Engineer: The target is protein-glutamate methylesterase from a Moraxellaceae bacterium.

Target sequence: MARRRVAADPAYSVLAIGASWGGVEALSRFVATLPATWSLPVIIVQHQHATSGTALERILSRQTVLEVIDVNDKQVIESGKIYIAPANYHLLVENDKSFSLSTDAPVNFSRPSIDVTFGSIVDVYAGKCIGVLLTGANEDGVEGMKRIHECGGFTVAQNPDEAEVPTMPAAAIAAGVVDRIACLNEIVPIIIKQLSDGKE

Starting minibinder: MTYEELVDLMAEVYDEMGADTEEEREAAKAEIVRRYMEAMRRDGEVDDDNEDYENELLSQVFYVVDYMQYLLEKER

Modelled complex:
């Protein structure tokens, strides 16, 4: 009796998030809003000093029931898991949907770099990606957001009035590559709606 | 401590210690980080028993101080 829609291929296959100064708190609040039923892989690039350990993985793990993983080389990307780019490596996505780690020079004074990872995601997923850019003092991430936006992906920037440091999200907004501006607690609801609309 | 307060702290420490030589810049960085962490502990934002948060905060402060020093040298 009830009409069933046959789902088309998913419009989005990955969620990518970039942050810098203020990012630990922003990311903590963000992952806390992900429902237990969340299905997209989540890839996080937080700017870190080269000597950082794995504390961010443990901090975020306390905020969500989803598995949080500090990425290892050649790790396969799985639905519903949260992946953190390790310090002092660039995090890349390969065509076989696994990660690789690179020691190429820093980009935008950063390794990991948001632009490097987002660009790599676009190279593999094209427009089937969602990009989120949060608080930060650097401009890293703007070109990555542009890549996602121009390929038909969906882009969200943290509201600069909310961000601890507005520089990073404001730069993406000024570049005209942000589809939605939102405060932290609104971002996941916006994405969920976009996922529903994109399944049409 | 806010990002703006960290920027002010950096300027204050550079005035006190100098930042013209690599030795001065390294000494200033260590002092900036020390004062920032002391303020965060004083304000109750870092507890002695939350090692993960403290380690991650150190990472962020070192990153930002290095980045700001890079920006200042670029302006020369």
């Amino acid at each position: 009796m009830a009409r069933r829609r046959v789902a088309a291929d998913p419009a989005y296959s990955v969620l990518a998030i970039g942050a810098s100064w203020g990012g630990v708190e922003a990311l903590s609040r963000f992952v806390a809003t992900l429902p237990a039923t969340w299905s997209l892989p989540v890839i996080i690039v937080q700017h870190q000093h080269a000597t950082s350990g794995t504390a961010l993985e443990r901090i975020l793990s306390r905020q969500t029931v989803l598995e949080v993983i500090d990425v290892n080389d050649k790790q396969v990307i799985e639905s519903g898991k949260i992946y953190i780019a390790p310090a002092n490596y660039h995090l890349l996505v390969e065509n076989d949907k696994s990660f690789s780690l690179s020691t190429d020079a820093p980009v935008n004074f950063s390794r990991p770099s948001i632009d490097v990872t987002f660009g790599s995601i676009v190279d593999v997923y094209a427009g089937k990606c969602i990009g989120v850019l949060l608080t930060g003092a650097n401009e890293d991430g703007v070109e990555g957001m542009k890549r996602i936006h121009e390929c038909g992906g969906f882009t969200v920037a943290q509201n600069p009035d909310e961000a601890e440091v507005p520089t990073m999200p404001a730069a993406a907004i000024a570049a005209g590559v942000v589809d939605r501006i939102a405060c932290l607690n609104e971002i996941v609801p916006i994405i969920i709606k976009q996922l529903s609309d994109g399944k049409e | 401590m806010t990002y703006e307060e960290l920027v002010d702290l950096m300027a204050e420490v550079y005035d006190e210690m100098g930042a013209d030589t690599e030795e001065e810049r390294e000494a200033a960085k260590a002092e900036i980080v020390r004062r920032y962490m002391e303020a965060m502990r004083r304000d109750g934002e870092v507890d002695d028993d939350n090692e993960d948060y403290e380690n991650e905060l150190l990472s962020q402060v070192f990153y930002v101080v290095d980045y700001m020093q890079y920006l200042l040298e670029k302006e020369r």

Analyst: Every structure and outcome here is a computed prediction, not a measurement.

Engineer: The first mutant makes the binder replacements Leu6Tyr, Glu56Ala and Ser59Asn. Leu6 touches target Trp21. Glu56 lies against target Val24, Leu56 and Ile59 and hydrogen-bonds to Gln48, while Ser59 bonds to target Ser52 and the His49 backbone. How does it fare?

Analyst: It scores below the starting design, which remains the template. Tyr6 still meets Trp21, but Ala56 reaches only Val24, and Asn59 loses the backbone bond. The cost cannot be assigned to any one replacement.

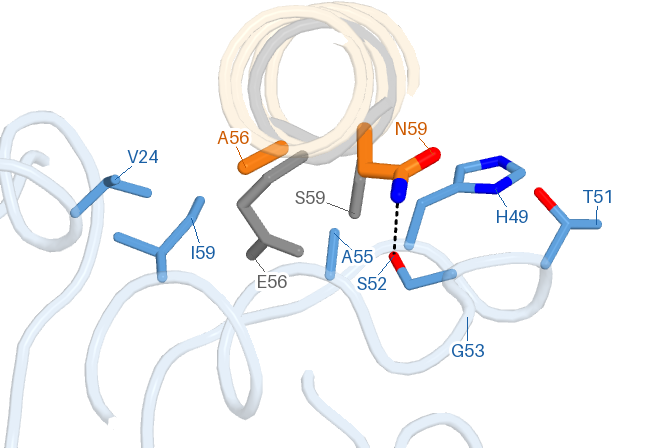
Glu56Ala and Ser59Asn, with old side chains gray, new ones orange, and target residues including Val24, His49 and Ser52 blue. In every panel, a dashed line is a polar contact in that particular model; the description keeps to bonds found in a majority of the models.

Engineer: What about Arg25Gln, Glu51Asp and Val64Asp? Only Val64 has a steady contact, with target Trp21.

Analyst: This mutant comes out behind in the prediction. Asp64 still touches Trp21, and the other two stay out of contact. Partly burying a charge beside that ring may be the penalty.

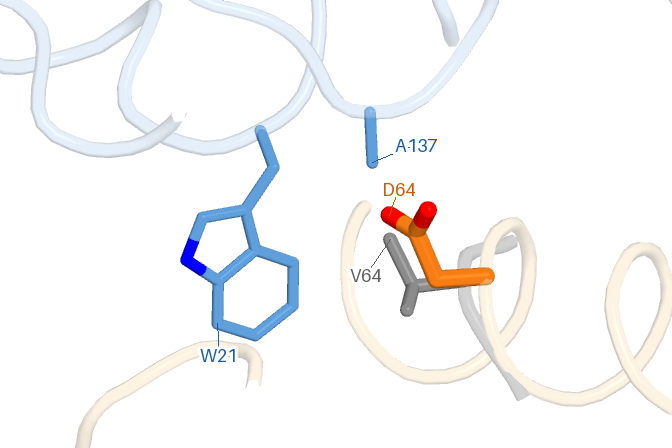
Val64Asp beside target Trp21 and Ala137.

Engineer: Next are Ser59Asn, Val64Gln and Tyr70Trp. The old residues meet target His49 and Ser52, Trp21, and Phe109, respectively.

Analyst: That combination scores above the start and becomes the template. Asn59 rests against Ser52 without serine's hydrogen bonds, Gln64 keeps Trp21, and Trp70 spans target Asn108 and Phe109. Binder Glu56 loses its bond to Gln48. The broader ring at 70 may help, as may a longer, uncharged side chain at 64, but neither is isolated.

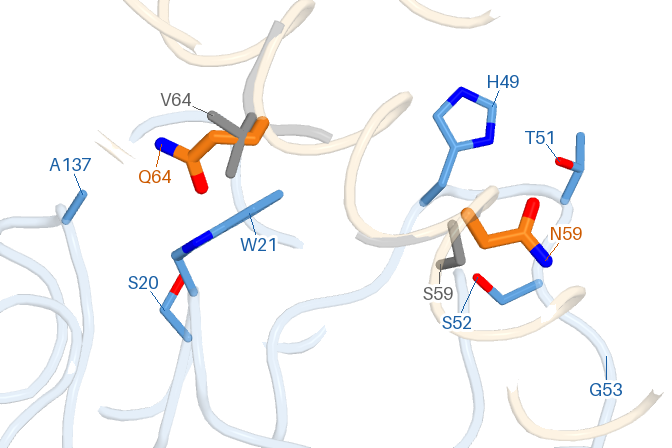
Ser59Asn and Val64Gln near target Trp21, His49, Ser52 and Ala137.

Engineer: And Tyr3Arg, Glu56Tyr and Tyr63Phe? Tyr3 touches target Trp21, Ala137 and Val165, and Glu56 covers target Val24, Leu56 and Ile59. Tyr63 hydrogen-bonds to target His47, Ser110 and Asn138 while nestling against His47, Gln48, His49 and Phe109.

Analyst: The prediction puts it far behind. Arg3 keeps the same neighbours, Tyr56 retains only Val24, and Phe63 touches just His47 and His49. Removing the hydroxyl at 63 erases its bonds to the target's polar loops, a likely contributor.

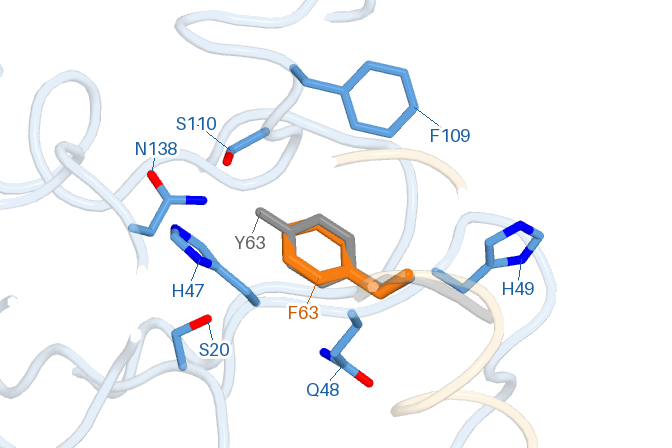
Tyr63Phe among target His47, His49, Ser110 and Asn138.

Engineer: How about Tyr3Met, Glu56Lys and Asp66Asn? Tyr3 and Glu56 have those same contacts, and Asp66 hydrogen-bonds to target His49 and touches Phe109.

Analyst: It scores far below the template. Met3 loses target Ala137, Lys56 loses target Leu56, and Asn66 no longer bonds to His49. Binder Tyr63 also parts from Phe109. The histidine may prefer a carboxylate partner, although the lost ring at 3 or reversed charge at 56 could matter too.

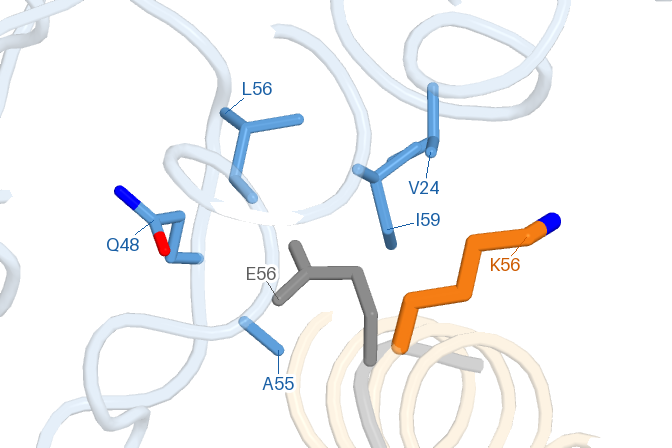
Glu56Lys facing target Val24, Leu56 and Ile59.

Engineer: Now take Leu6Phe, Tyr53Ile and Phe62Met. Leu6 contacts target Trp21, Tyr53 target Val24 and Ile59, and Phe62 target His49.

Analyst: This one comes out ahead, and all three replacements enter the template. Phe6 keeps Trp21, Ile53 keeps only Ile59, and Met62 stays on His49. Binder Glu56 and Gln60 gain hydrogen bonds to the target backbone at Leu56 and Gly22, respectively, while binder Val61 eases away from Trp21. An aromatic partner for Trp21 may help, or slimmer side chains may let the third helix settle better.

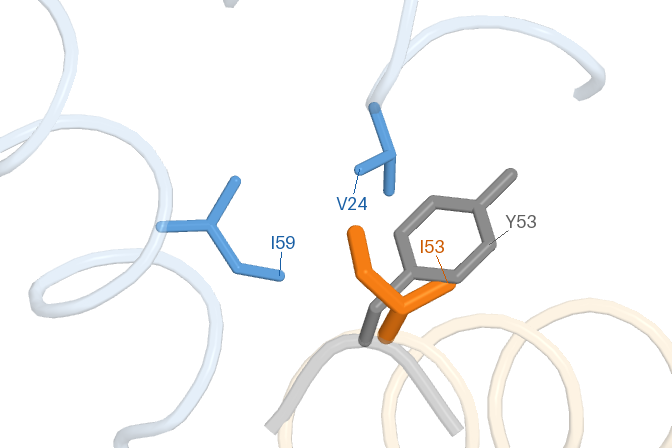
Tyr53Ile beside target Val24 and Ile59.

Engineer: What do Asp52Glu, Asn59Gln and Asp66Tyr do? Asp52 forms salt bridges with target Arg58 and Arg62 and touches Ala55 and Ile59. Asn59 now bonds to target Ser52, and Asp66 to target His49.

Analyst: Together they score below the template. Glu52 preserves both bridges, and Gln59 adds bonds to target Thr51 and the Ser52 backbone. Tyr66 lies against His49 and Phe109 without a hydrogen bond, a loss that may outweigh those additions.

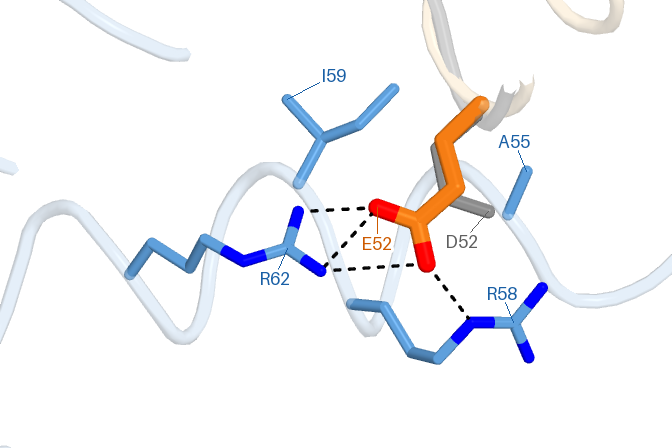
Asp52Glu with target Ala55, Arg58, Ile59 and Arg62.

Engineer: Consider Tyr3Asn, Phe6Leu and Asp52Pro. Both rings touch target Trp21, and Asp52 pairs with the target arginines.

Analyst: That mutant falls far behind in the prediction. Asn3 loses Trp21, though Leu6 keeps it, and Pro52 touches only target Ile59. Proline removes the salt bridges and can disturb a helix, which plausibly compounds the loss of rings around Trp21.

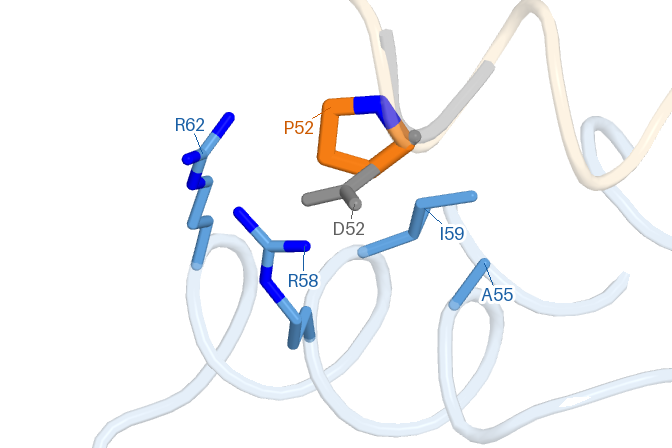
Asp52Pro near target Arg58, Ile59 and Arg62.

Engineer: What of Asp15Ala, Arg42Glu and Glu56Ala? The first two positions lack lasting target contacts. Glu56 touches target Val24, Ala55, Leu56 and Ile59, and makes its backbone bond.

Analyst: It scores about level, so the template stays. Ala56 touches only Val24, suggesting that glutamate contributes less here than its contacts imply.

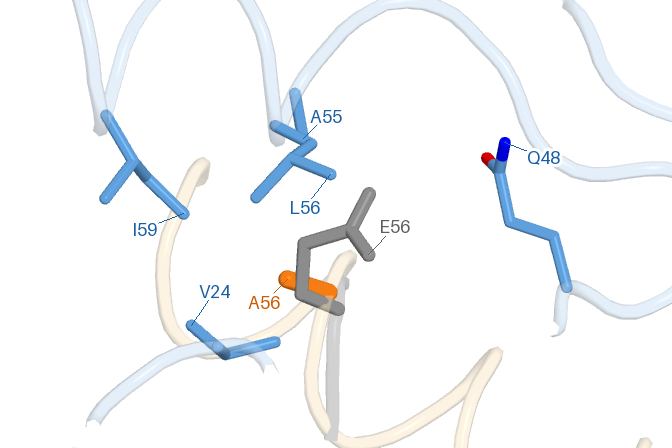
Glu56Ala opposite target Val24, Ala55, Leu56 and Ile59.

Engineer: Suppose Glu56Ala comes with Asp52Gln and Asn59Ser. Besides that same patch, the old residues engage the target's arginines and Ser52.

Analyst: The prediction hardly moves, and nothing is carried forward. Gln52 keeps its packing without the salt bridges, Ala56 retains Val24, and Ser59 bonds to target Ser52 and the His49 backbone. Either the bridges are dispensable or serine's added bond compensates.

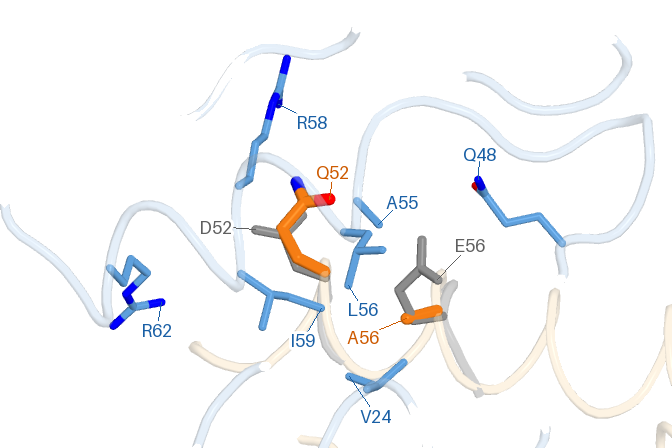
Asp52Gln and Glu56Ala with target Val24, Arg58, Ile59 and Arg62.

Engineer: And Asn59Ser, Gln64Ile and Trp70Tyr? Asn59 bonds to target Ser52, Gln64 touches target Trp21 and now bonds to the Ala137 backbone, and Trp70 covers target Asn108 and Phe109.

Analyst: This comes out behind the template. Ser59 regains the His49 backbone bond, but Ile64 keeps only Trp21 and Tyr70 only Phe109. Isoleucine's side chain cannot hydrogen-bond to Ala137, which may explain the drop.

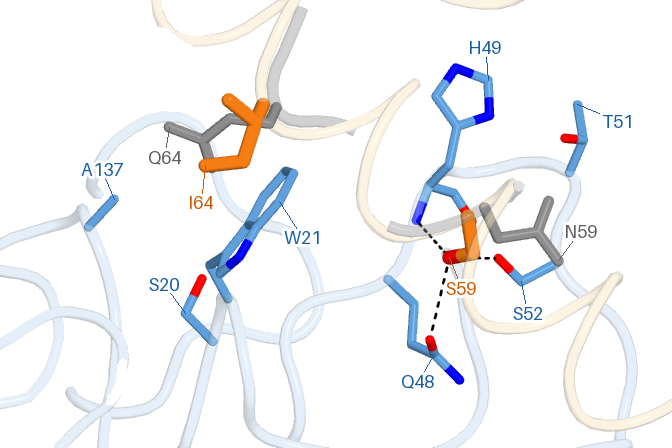
Asn59Ser and Gln64Ile near target Trp21, His49, Ser52 and Ala137.

Engineer: How do Glu56Trp, Val61Tyr and Tyr63Gln compare? Glu56 lies on the patch around target Val24, Val61 only grazes target Trp21, and Tyr63 bonds to target His47, Ser110 and Asn138.

Analyst: They score far below the template. Trp56 reaches target Gln46 and Gln48, and Tyr61 meets Trp21, but Gln63 loses the tyrosine's bonds and touches only Gln48 and His49. Added bulk apparently cannot replace that network, and may itself fit poorly.

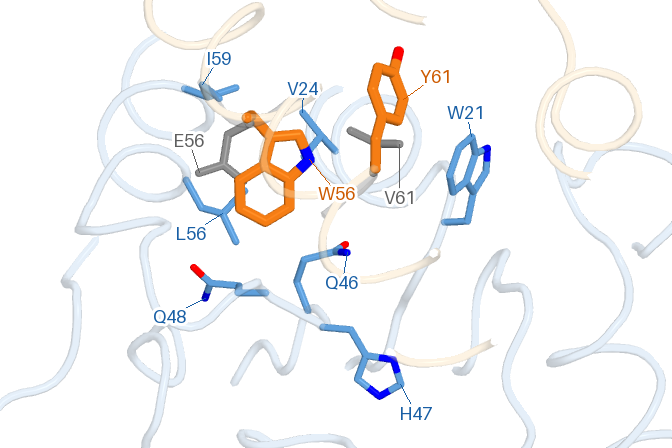
Glu56Trp and Val61Tyr among target Trp21, Val24, Gln46 and Gln48.

Engineer: Another mutant combines Glu56Ala, Asn59Ser and Met62Gln. The old residues meet the target's Val24 patch, Ser52 and His49, respectively.

Analyst: It roughly ties with the template, which is kept. Ala56 again holds only Val24, Ser59 adds the His49 backbone bond, and Gln62 stays against His49. Position 62 seems to tolerate a polar side chain.

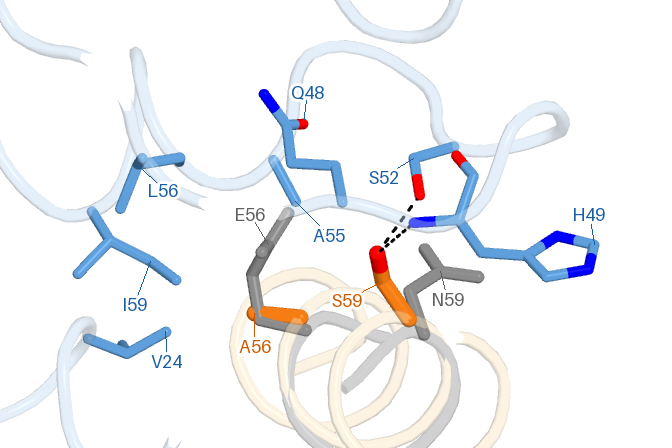
Glu56Ala and Asn59Ser beside target Val24, His49 and Ser52.

Engineer: What happens with Asn59Ser, Met62Leu and Trp70Tyr? Asn59 contacts target Ser52, Met62 target His49, and Trp70 target Asn108 and Phe109.

Analyst: It comes out about even, leaving the template unchanged. Ser59 bonds to target Gln48, Ser52 and the His49 backbone, Leu62 keeps His49, and Tyr70 loses Asn108. The Gln64Ile mutant shares these replacements at 59 and 70 yet scores below the template, which points to Gln64 as useful.

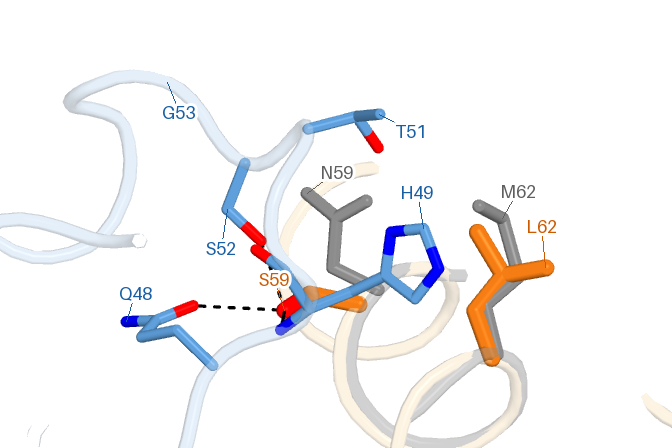
Asn59Ser and Met62Leu near target Gln48, His49 and Ser52.

Engineer: And Gln60Tyr, Met62Phe and Asp66Ser? Gln60 touches target Trp21 and bonds to the Gly22 backbone. Met62 touches target His49, while Asp66 bonds to it and contacts Phe109.

Analyst: This mutant lands far behind in the prediction. Its placement on the target is too uncertain for contacts to explain why. Phe62 is accommodated in earlier templates, so crowding at 60 or losing the carboxylate at 66 seems the likelier cause.

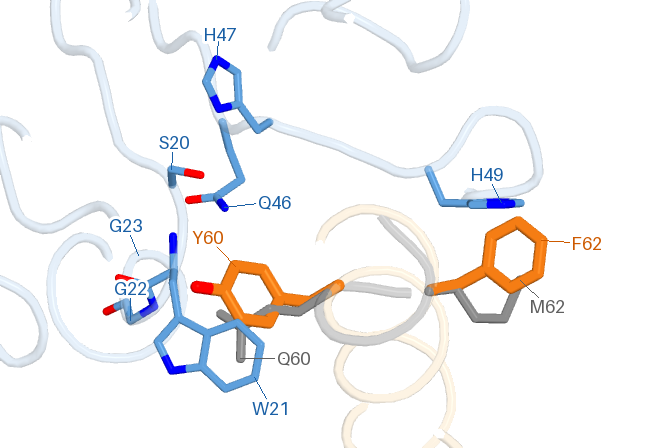
Gln60Tyr and Met62Phe, laid onto the template's pose, near target Trp21, Gly22 and His49.

Engineer: Which design is best overall?

Analyst: The template carrying Leu6Phe, Tyr53Ile, Ser59Asn, Phe62Met, Val64Gln and Tyr70Trp. It scores above the start, and its interface is confidently predicted.

Final sequence: MTYEEFVDLMAEVYDEMGADTEEEREAAKAEIVRRYMEAMRRDGEVDDDNEDIENELLNQVMYQVDYMQWLLEKER

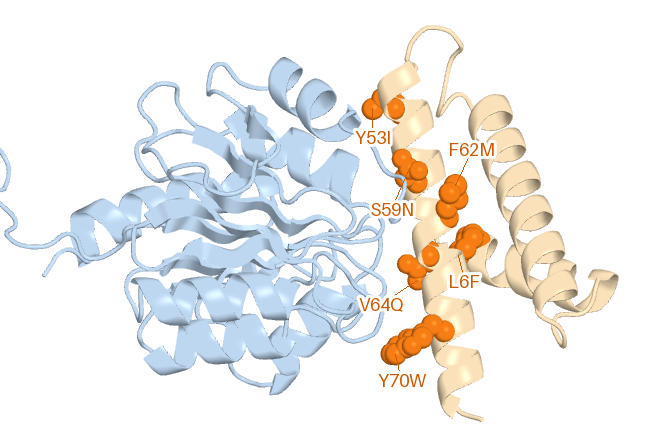
The whole final complex, with the target pale blue, the binder pale orange and side chains that differ from the start as orange spheres.

Engineer: What does this target want from a binder?

Analyst: The predictions favor a helix presenting Tyr63, its hydroxyl bonded to target His47, Ser110 and Asn138, and Asp66, bonded to target His49. Around target Trp21 they favor aromatic residues at binder positions 3 and 6, alongside the unchanged Tyr36, and glutamines at 60 and 64 that reach the target backbone. Rings at 67 and 70 cover target Phe109.

There is more freedom elsewhere on the binder: aspartate or glutamine at 52, glutamate or alanine at 56, asparagine or serine at 59, and methionine, leucine or glutamine at 62. Because replacements come in groups, individual preferences remain inferences. Still, the predictions argue against replacing Tyr3, Tyr63 or Asp66, and against proline at 52, lysine or large rings at 56, tyrosine at 60, and aspartate or isoleucine at 64.